The site poses a mixed chemical problem: a greasy patch that wants to be covered by nonpolar side chains sits right beside lysines and glutamates that want charged or polar partners. An antibody binding here has to serve both within one small footprint.

The target was a BED-type domain-containing protein from unclassified Rotaria, and the sequence used may be only one domain of it. The binder was an antibody Fv, a heavy-chain and a light-chain variable domain. Every structure and every outcome below was calculated from modelled interfaces; nothing was measured at the bench.

Target sequence: MNQFKAETIKHCLLFEKSQYQIRKNEHPTTAKWWRAFGYPAQLNDNKEFQRIEGFISCYKCKNTQIYNKLSGTKRYKEHADKCFPILNITATISSSSTTTSSPSSTTSS

Starting antibody: VH: QVQLVQSGAEVKKPGSSVKVSCKASGGSSSDYAASWVRQAPGQGLEWMGRIYPLLDIINYAQKFQGRVTITADKSTSTAYMELSSLRSEDTAVYYCARLIASLVGGDYYAKIDVWGQGTAVTVSS VL: DIQMTQSPSSLSASVGDRVTITCRASQSVDYELSWYQQKPGKAPKLLIYAASTLQSGVPSRFSGSGSGTDFTLTITSLQPEDFATYYCQQNFSAPITFGQGTKVEIK

Predicted structure:
């Protein structure tokens, strides 16, 4: 088992897609930036994708960052807004559409 | 834009080695992999391996494992492919090529967008 | 290894004809499929990547379609400069593999 670095994982997700894919976090917190990130995973000998612990990867650009429970989330939010601007994850508190809270829209993009 | 310029043609004896160079010029140094592909006379294209110089990631096709060495010199933007224990079946044109990823829709896809001019290597007794 | 099989191996066509070349992968390559044109004595030239995306500078008469295992390159109005050999190539799984080529000749 090789020790991974974030840039190596990004490379593998871009260029070795048969062996490396991103898997959805099935137990996300309420943080909206989880819509932009998942867990990088490597195909194991049983033909199952096994999470590469300690990292998260952007679904779109494959940007990969160190992640653990102690990580600050500011970089993840900023990246998500850059890569998925329609998600509006770090919208200002003036977003009063949140105060009128329509039922959570099922239209995601 | 980016051009890949390879070293000149070579004639080699069986059992010897050849080292082909591939210098990138023009454009900016960007995040890409240098791939090596060969083509025997009258035949199709065969991938040999690649190097991603910024991360020192090297992949070899299993057929060439143990005989091929792919390296790069980042300071000169030059990649190298060395093939040892040459046989007459190694007679081919050897290409270097740039592999990059481009955004299409919501995902990145790989492409080989620039090829060197090729280096003819002839292995004969 | 993922084998790429092109059909036909060769064809003859006239200027102005519509030409269709198919490429089949032995297992899914998703959209990681490229098409190249190669003329004698020259390096391959990228035409299409991501199955259907036209490379910059390539004429719009070239188009690609398909996903998974079945892919098609189409030339809608063959021009004199299009007589060449065409290759498909998958970027999904190492080793990277090419189809055997399709030679398009003038009738």
């Amino acid at each position: 088992m090789n020790q991974f670095k974030a840039e190596t994982i990004k490379h593998c997700l871009l260029f070795e897609k048969s062996q490396y894919q991103i898997r959805k976090n099935e137990h996300p917190t309420t943080a909206k930036w989880w819509r932009a990130f998942g867990y990088p995973a490597q195909l194991n000998d049983n033909k199952e994708f096994q999470r590469i612990e300690g990292f998260i990867s952007c679904y779109k650009c494959k940007n990969t960052q160190i992640y653990n429970k102690l990580s600050g989330t500011k970089r993840y939010k900023e990246h998500a807004d850059k890569c998925f601007p329609i998600l509006n994850i770090t919208a200002t508190i003036s977003s009063s559409s949140t105060t009128t809270s329509s039922p959570s829209s099922t239209t995601s993009s | 834009q980016v051009q890949l310029v390879q070293s000149g043609a070579e004639v080699k004896k069986p059992g010897s080695s050849v080292k082909v160079s591939c210098k990138a010029s023009g454009g900016s140094s960007s995040d890409y992999a240098a791939s090596w592909v060969r083509q025997a006379p009258g035949q199709g294209l065969e991938w040999m391996g690649r190097i991603y110089p910024l991360l020192d990631i090297i992949n070899y096709a299993q057929k060439f494992q143990g005989r091929v060495t792919i390296t790069a010199d980042k300071s000169t933007s030059t990649a190298y492919m060395e093939l040892s224990s040459l046989r007459s079946e190694d007679t081919a044109v050897y290409y270097c090529a740039r592999l990059i990823a481009s955004l299409v829709g919501g995902d990145y896809y790989a492409k080989i967008d620039v090829w060197g001019q090729g280096t003819a290597v002839t292995v004969s007794s | 290894d993922i084998q790429m099989t092109q059909s036909p191996s060769s064809l003859s066509a006239s200027v102005g004809d519509r030409v269709t070349i198919t490429c089949r992968a032995s297992q899914s390559v998703d959209y990681e499929l490229s098409w190249y044109q190669q003329k004698p004595g020259k390096a391959p030239k990228l035409l299409i990547y991501a199955a259907s995306t036209l490379q910059s500078g390539v004429p719009s008469r070239f188009s690609g379609s398909g996903s998974g295992t079945d892919f098609t390159l189409t030339i809608t109005s063959l021009q004199p400069e299009d007589f060449a050999t065409y290759y498909c190539q998958q970027n999904f799984s190492a080793p990277i593999t090419f189809g055997q080529g399709t030679k398009v000749e003038i009738k």

Residues were numbered sequentially along each chain, not by an antibody numbering scheme. On the target, the greasy patch was L14 and F15, with H11 and E7 on the same helical stretch. The charged and polar part was E16, K17 and S18, plus K60, C61 and K62.

In the starting model, heavy-chain CDR-H2 covered the helix: Y52 and I57 lay against target H11, L55 against E7, and R50 bonded to the backbone of F15 and paired with E16. In CDR-H3, L99, A101 and A110 covered F15, L103 touched K60, D107 paired with K17 and K62, and Y108 reached L14, K60 and C61. The light chain handled K17 and S18 through E32, F92 and S93. This antibody was the first template, and each candidate was compared with the template of its moment.

Candidate 1: heavy-chain N59W

The swap placed tryptophan at heavy-chain position 59 in CDR-H2. Predicted affinity decreased. In the template, N59 made only slight contact with target E16, so little was there to lose. The model could not place W59 reliably, so its contacts do not explain the result. A likely factor is that a large, mostly nonpolar ring has little to offer a charged glutamate. The template stayed as it was.

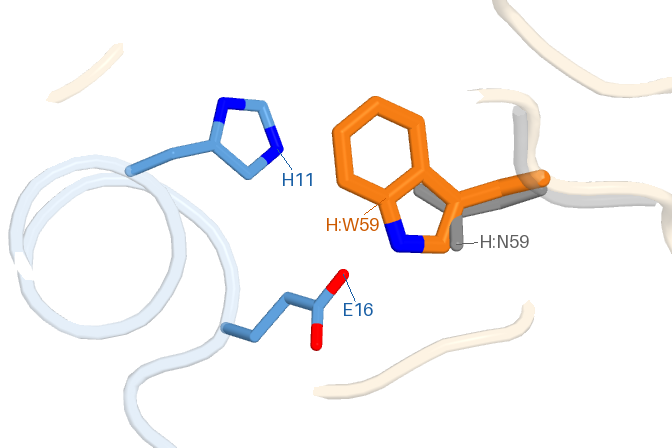
Heavy-chain N59W laid onto the earlier design's pose, with the old side chain in gray, the new one in orange, and target H11 and E16 in blue. These views use one predicted model apiece and draw its polar contacts as dashes; a bond that most other predictions lack is treated as absent in the text.

Candidate 2: heavy-chain R50Q and G106Y

Two heavy-chain swaps were made together, R50Q in CDR-H2 and G106Y in CDR-H3. The pair decreased predicted affinity. R50 had bonded to the backbone of target F15 and formed a salt bridge with E16, while G106 had only grazed Y59 and K60. Neither new side chain was placed with confidence. Glutamine carries no charge and so cannot replace the salt bridge, which may have contributed, but the two swaps were never separated. Neither was kept.

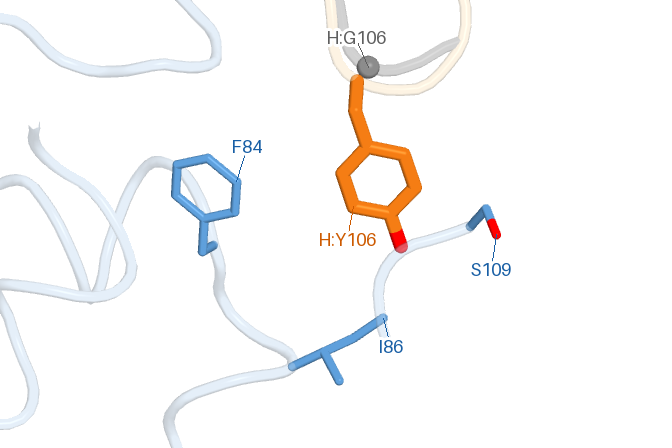
Heavy-chain G106Y, with target F84, I86 and S109 drawn.

Candidate 3: heavy-chain L55Q and L103E

This candidate combined L55Q in CDR-H2 with L103E in CDR-H3, both on the heavy chain. It came out behind the template, with predicted affinity decreased. L55 had rested against target E7, and L103 against target K60. The modelled positions of Q55 and E103 were too uncertain to interpret. An acid near K60 is reasonable on charge alone, so the loss of nonpolar L55 may have been the costlier part, though the pair cannot show that. The template was unchanged.

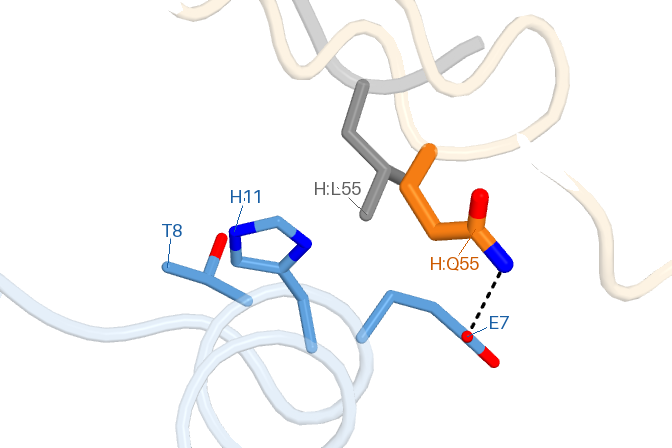
Heavy-chain L55Q, with target E7, T8 and H11 drawn.

Candidate 4: heavy-chain D107Q

Here the acidic D107 of CDR-H3 became a neutral glutamine. Predicted affinity held about level, and the template was retained. D107 had formed salt bridges with target K17 and K62; Q107 kept only a hydrogen bond to K62. The likely reading is that a polar partner for K62 made up for much of the lost charge pairing. At this position, then, a full negative charge did not look essential in the model.

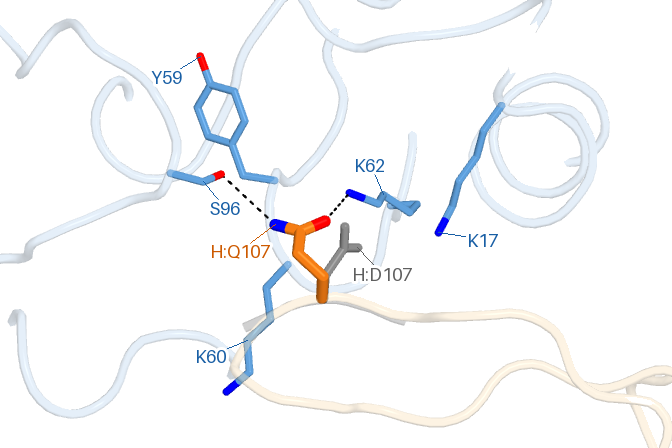
Heavy-chain D107Q, with target K17, Y59, K60, K62 and S96 drawn.

Candidate 5: light-chain F92V

The swap replaced the aromatic F92 of light-chain CDR-L3 with the smaller valine. Predicted affinity decreased. F92 had covered target K17 and S18 with its side chain, while its backbone bonded to the backbone of S18. V92 had no dependable modelled position. Valine is smaller and lacks an aromatic ring, so it probably covered less of the lysine. F92 remained in the template.

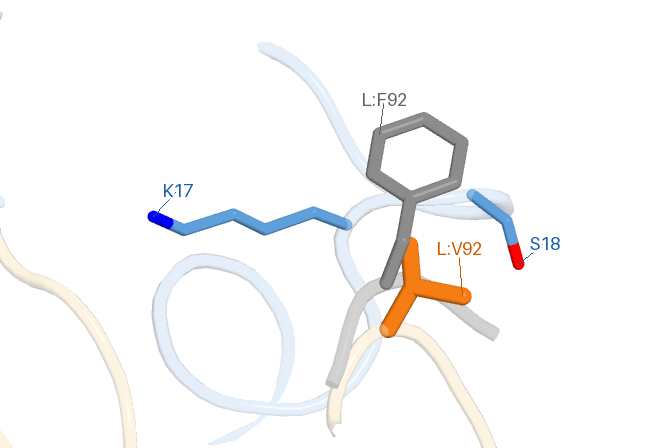
Light-chain F92V, with target K17 and S18 drawn.

Candidate 6: heavy-chain I100D and light-chain F92V

Valine appeared again at light-chain position 92, now alongside heavy-chain I100D in CDR-H3. Once more predicted affinity fell, and neither swap was carried forward. I100 had made only marginal contact with target F15, while F92 had the larger role at K17 and S18. Both replacements were poorly resolved in the model. The outcome agrees with F92V alone being unfavorable, but it leaves the separate effect of I100D unknown.

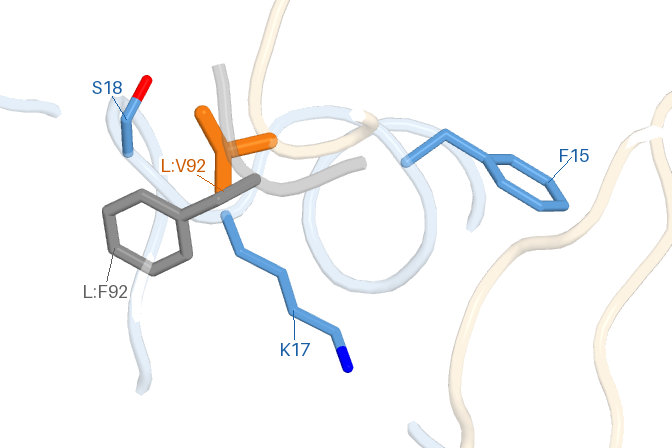
Light-chain F92V, from the candidate that also carried heavy-chain I100D, with target F15, K17 and S18 drawn.

Candidate 7: heavy-chain N59D and light-chain S93Y

One swap put an acid at heavy-chain position 59 in CDR-H2, and the other put tyrosine at light-chain position 93 in CDR-L3. Together they decreased predicted affinity. N59 had lightly touched target E16, and S93 had hydrogen-bonded to S18. Neither new contact could be read from the model. An aspartate near E16 sets like charges close together, a plausible penalty, but S93Y may have mattered as much or more. The template stood.

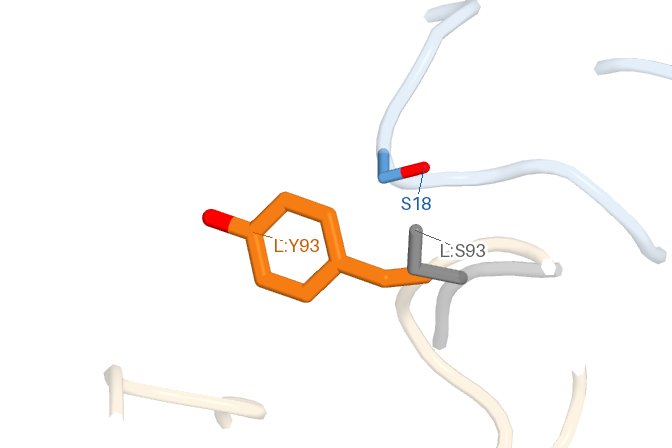
Light-chain S93Y laid onto the earlier design's pose, with target S18 drawn.

Candidate 8: light-chain F92Y and S93N

Two neighbors in light-chain CDR-L3 changed together, F92Y and S93N. The result was a decrease in predicted affinity. In the template, F92 covered target K17 and S18 and bonded through its backbone to S18, while S93 bonded to S18 as well. The replacements had no trustworthy placement. Both swaps were chemically modest, and the contacts give no clear reason for the loss, nor do they show which change caused it. Both original residues were kept.

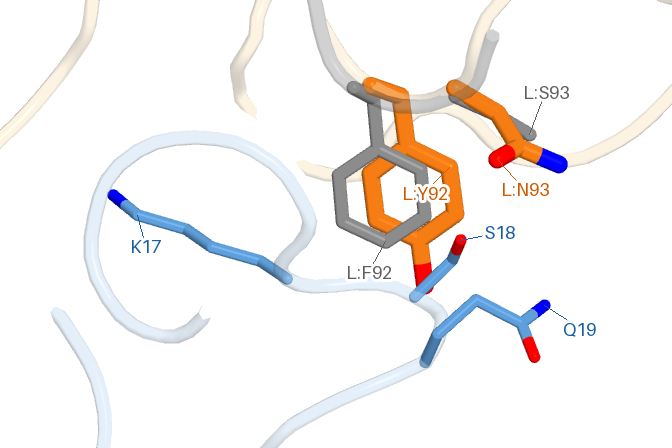
Light-chain F92Y and S93N, with target K17, S18 and Q19 drawn.

Candidate 9: heavy-chain Y52S and Y108D

This candidate removed two heavy-chain tyrosines, with Y52S in CDR-H2 and Y108D in CDR-H3. Predicted affinity decreased. Y52 had covered target H11. Y108 had covered L14, K60 and C61, and its backbone had bonded to K17. The new residues were not confidently positioned. Both are small and polar, so poorer cover of the greasy surface is a fair inference, with the blame unassigned between them. The template kept both tyrosines.

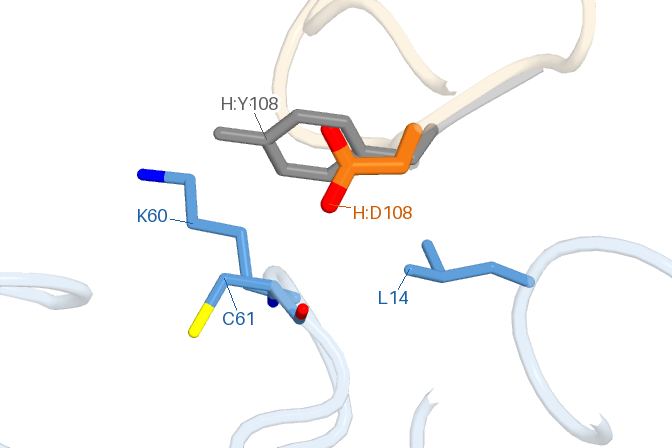
Heavy-chain Y108D, with target L14, K60 and C61 drawn.

Candidate 10: heavy-chain Y108M

The same CDR-H3 position was now tested alone, with methionine in place of tyrosine. Predicted affinity increased, and Y108M entered the template. M108 still covered target L14 and C61, and the backbone bond to K17 survived, but contact with K60 was gone. Heavy-chain A101 also picked up contact with L14. Methionine is nonpolar throughout its side chain, which probably suits L14 better than a ring bearing a hydroxyl.

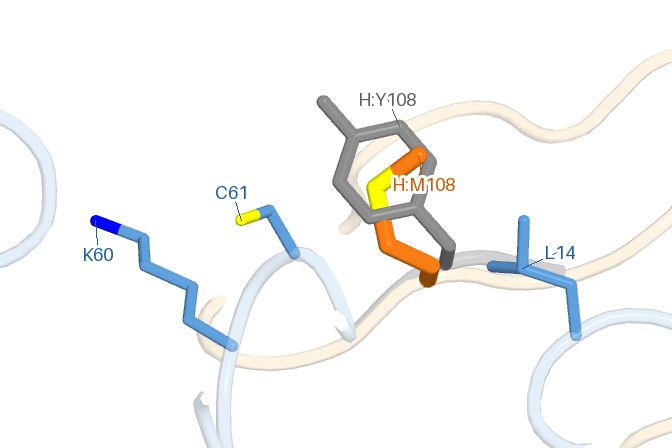
Heavy-chain Y108M, with target L14, K60 and C61 drawn.

Candidate 11: heavy-chain L99E

The swap put a glutamate at position 99 of heavy-chain CDR-H3. Predicted affinity decreased sharply. L99 had sat against target F15, a nonpolar pairing. E99 was not settled in any reliable position. The likely reason is simple: a charged side chain is a poor match for an aromatic surface that wants greasy cover. L99 stayed in the template.

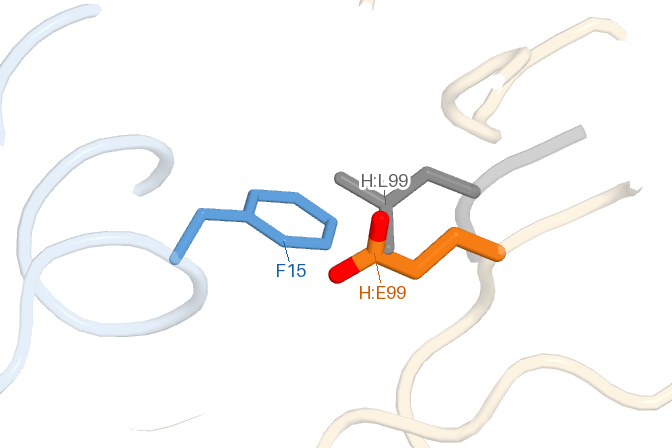
Heavy-chain L99E, with target F15 drawn.

Candidate 12: light-chain S93R

Here the small S93 of light-chain CDR-L3 became arginine. This too brought a large decrease in predicted affinity. The serine had hydrogen-bonded to target S18, and the model offered no firm contact for R93. Arginine is far bulkier than serine, and crowding at this small contact is the probable cause. The template kept S93.

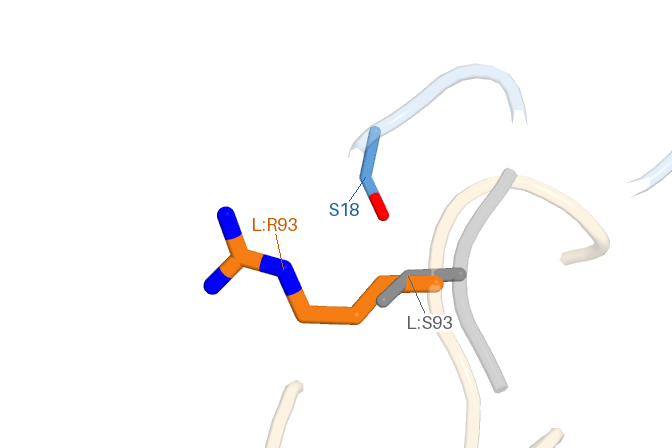
Light-chain S93R, with target S18 drawn.

Candidate 13: heavy-chain A33L and light-chain F92W

One swap enlarged A33 in heavy-chain CDR-H1, and the other exchanged one aromatic for a larger one in light-chain CDR-L3. Predicted affinity increased, and both were carried forward. A33 had made no steady contact with the target; L33 now covered H11 and F15. W92 still covered K17 and S18 and kept its backbone bond to S18, though the one to K17 was lost. The salt bridge from heavy-chain R50 to target E16 also disappeared. Added nonpolar cover may have outweighed those losses, but the gain belongs to the pair.

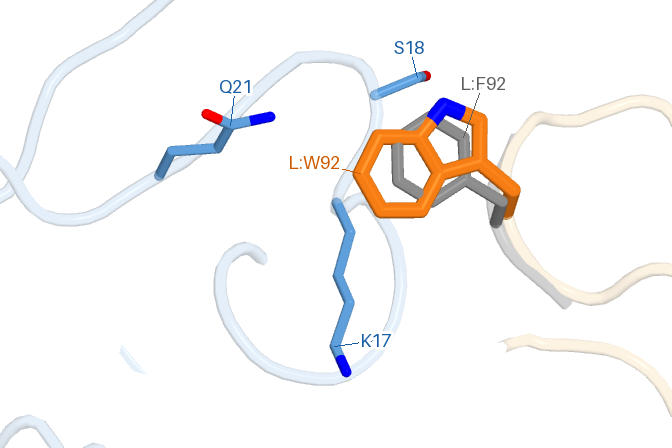
Light-chain F92W, with target K17, S18 and Q21 drawn.

Candidate 14: light-chain E32L

The swap took the acid out of light-chain CDR-L1, replacing E32 with leucine. Predicted affinity decreased. E32 had both covered target K17 and paired with its charge; L32 kept only the cover. Elsewhere, heavy-chain D107 gained a salt bridge with K17 and W92 gained a backbone bond to S18, while A101 lost its contact with L14. Losing the direct charge pairing from E32 was probably not fully repaid. The template kept E32.

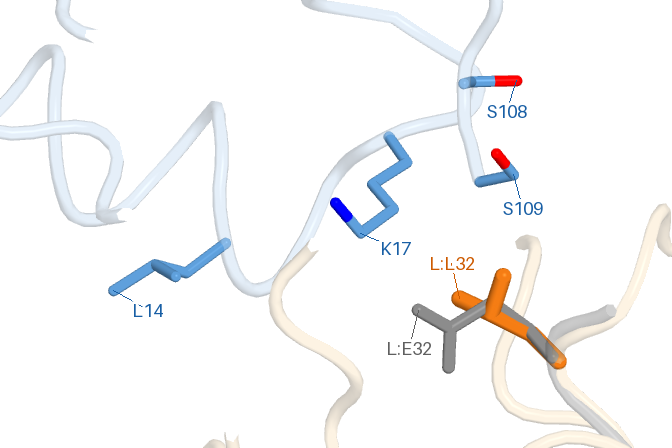
Light-chain E32L, with target L14, K17, S108 and S109 drawn.

Candidate 15: heavy-chain L103E

Glutamate returned to position 103 of heavy-chain CDR-H3, this time without a change at L55 and on the updated template. Predicted affinity increased, and the swap was kept. L103 had only lain against target K60; E103 did the same and added a salt bridge. Opposite charges offer a ready explanation. The earlier decrease with L55Q now points toward L55Q as the problem, although the template had also changed in between.

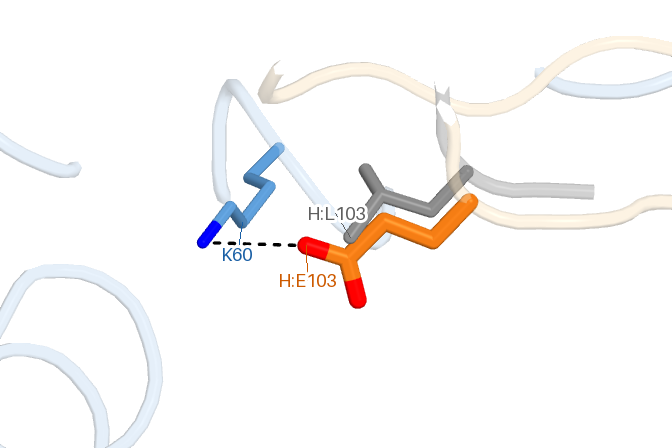
Heavy-chain L103E, with target K60 drawn.

The resulting design

The best design was the template after candidate 15. It carried heavy-chain A33L, L103E and Y108M, and light-chain F92W. Its predicted affinity was much higher than that of the starting antibody, though confidence in the modelled interface was only moderate, and whether it binds is unknown.

Final antibody: VH: QVQLVQSGAEVKKPGSSVKVSCKASGGSSSDYLASWVRQAPGQGLEWMGRIYPLLDIINYAQKFQGRVTITADKSTSTAYMELSSLRSEDTAVYYCARLIASEVGGDMYAKIDVWGQGTAVTVSS VL: DIQMTQSPSSLSASVGDRVTITCRASQSVDYELSWYQQKPGKAPKLLIYAASTLQSGVPSRFSGSGSGTDFTLTITSLQPEDFATYYCQQNWSAPITFGQGTKVEIK

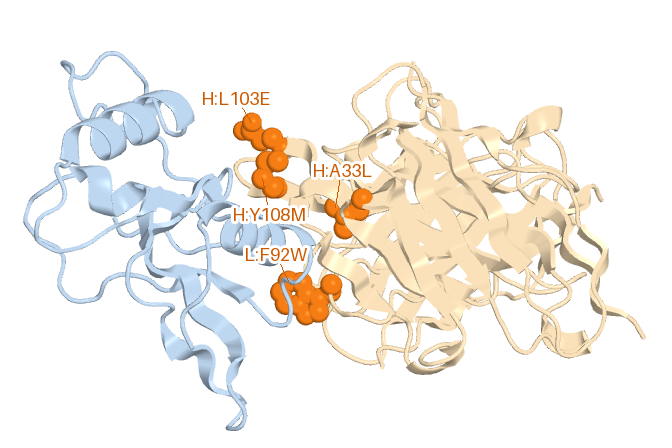
The whole final complex, with the target in pale blue, the binder in pale orange, and the side chains that differ from the start as orange spheres.

What this target wants from a binder

The predictions favor a greasy core around target L14 and F15. Heavy-chain L99 should stay nonpolar, since glutamate there was strongly unfavorable. Position 108 did best with methionine; aspartate fared poorly, though only alongside Y52S. Leucine at position 33 appears to extend this cover onto H11 and F15, but it was tested only with F92W. Heavy-chain L55 and Y52 are best left as they are, on weaker evidence, because each was changed only in a pair.

Around that core, the target's lysines favor acids. Heavy-chain E103 suits K60, and light-chain E32 suits K17 better than leucine does. D107 is more forgiving, since glutamine scored about the same. Heavy-chain R50 kept its bond to the backbone of F15 in the final model even without its salt bridge to E16, so the backbone bond may be the more useful part of its role.

On the light chain, position 92 favors a large aromatic: valine was worse, and tryptophan was part of an improved pair. Tyrosine failed only together with S93N, so it remains open. Position 93 favors a small serine beside target S18; arginine was strongly unfavorable, and tyrosine and asparagine appeared only in losing pairs. The predictions advise against putting charge against F15, bulk at light-chain position 93, or tryptophan at heavy-chain position 59.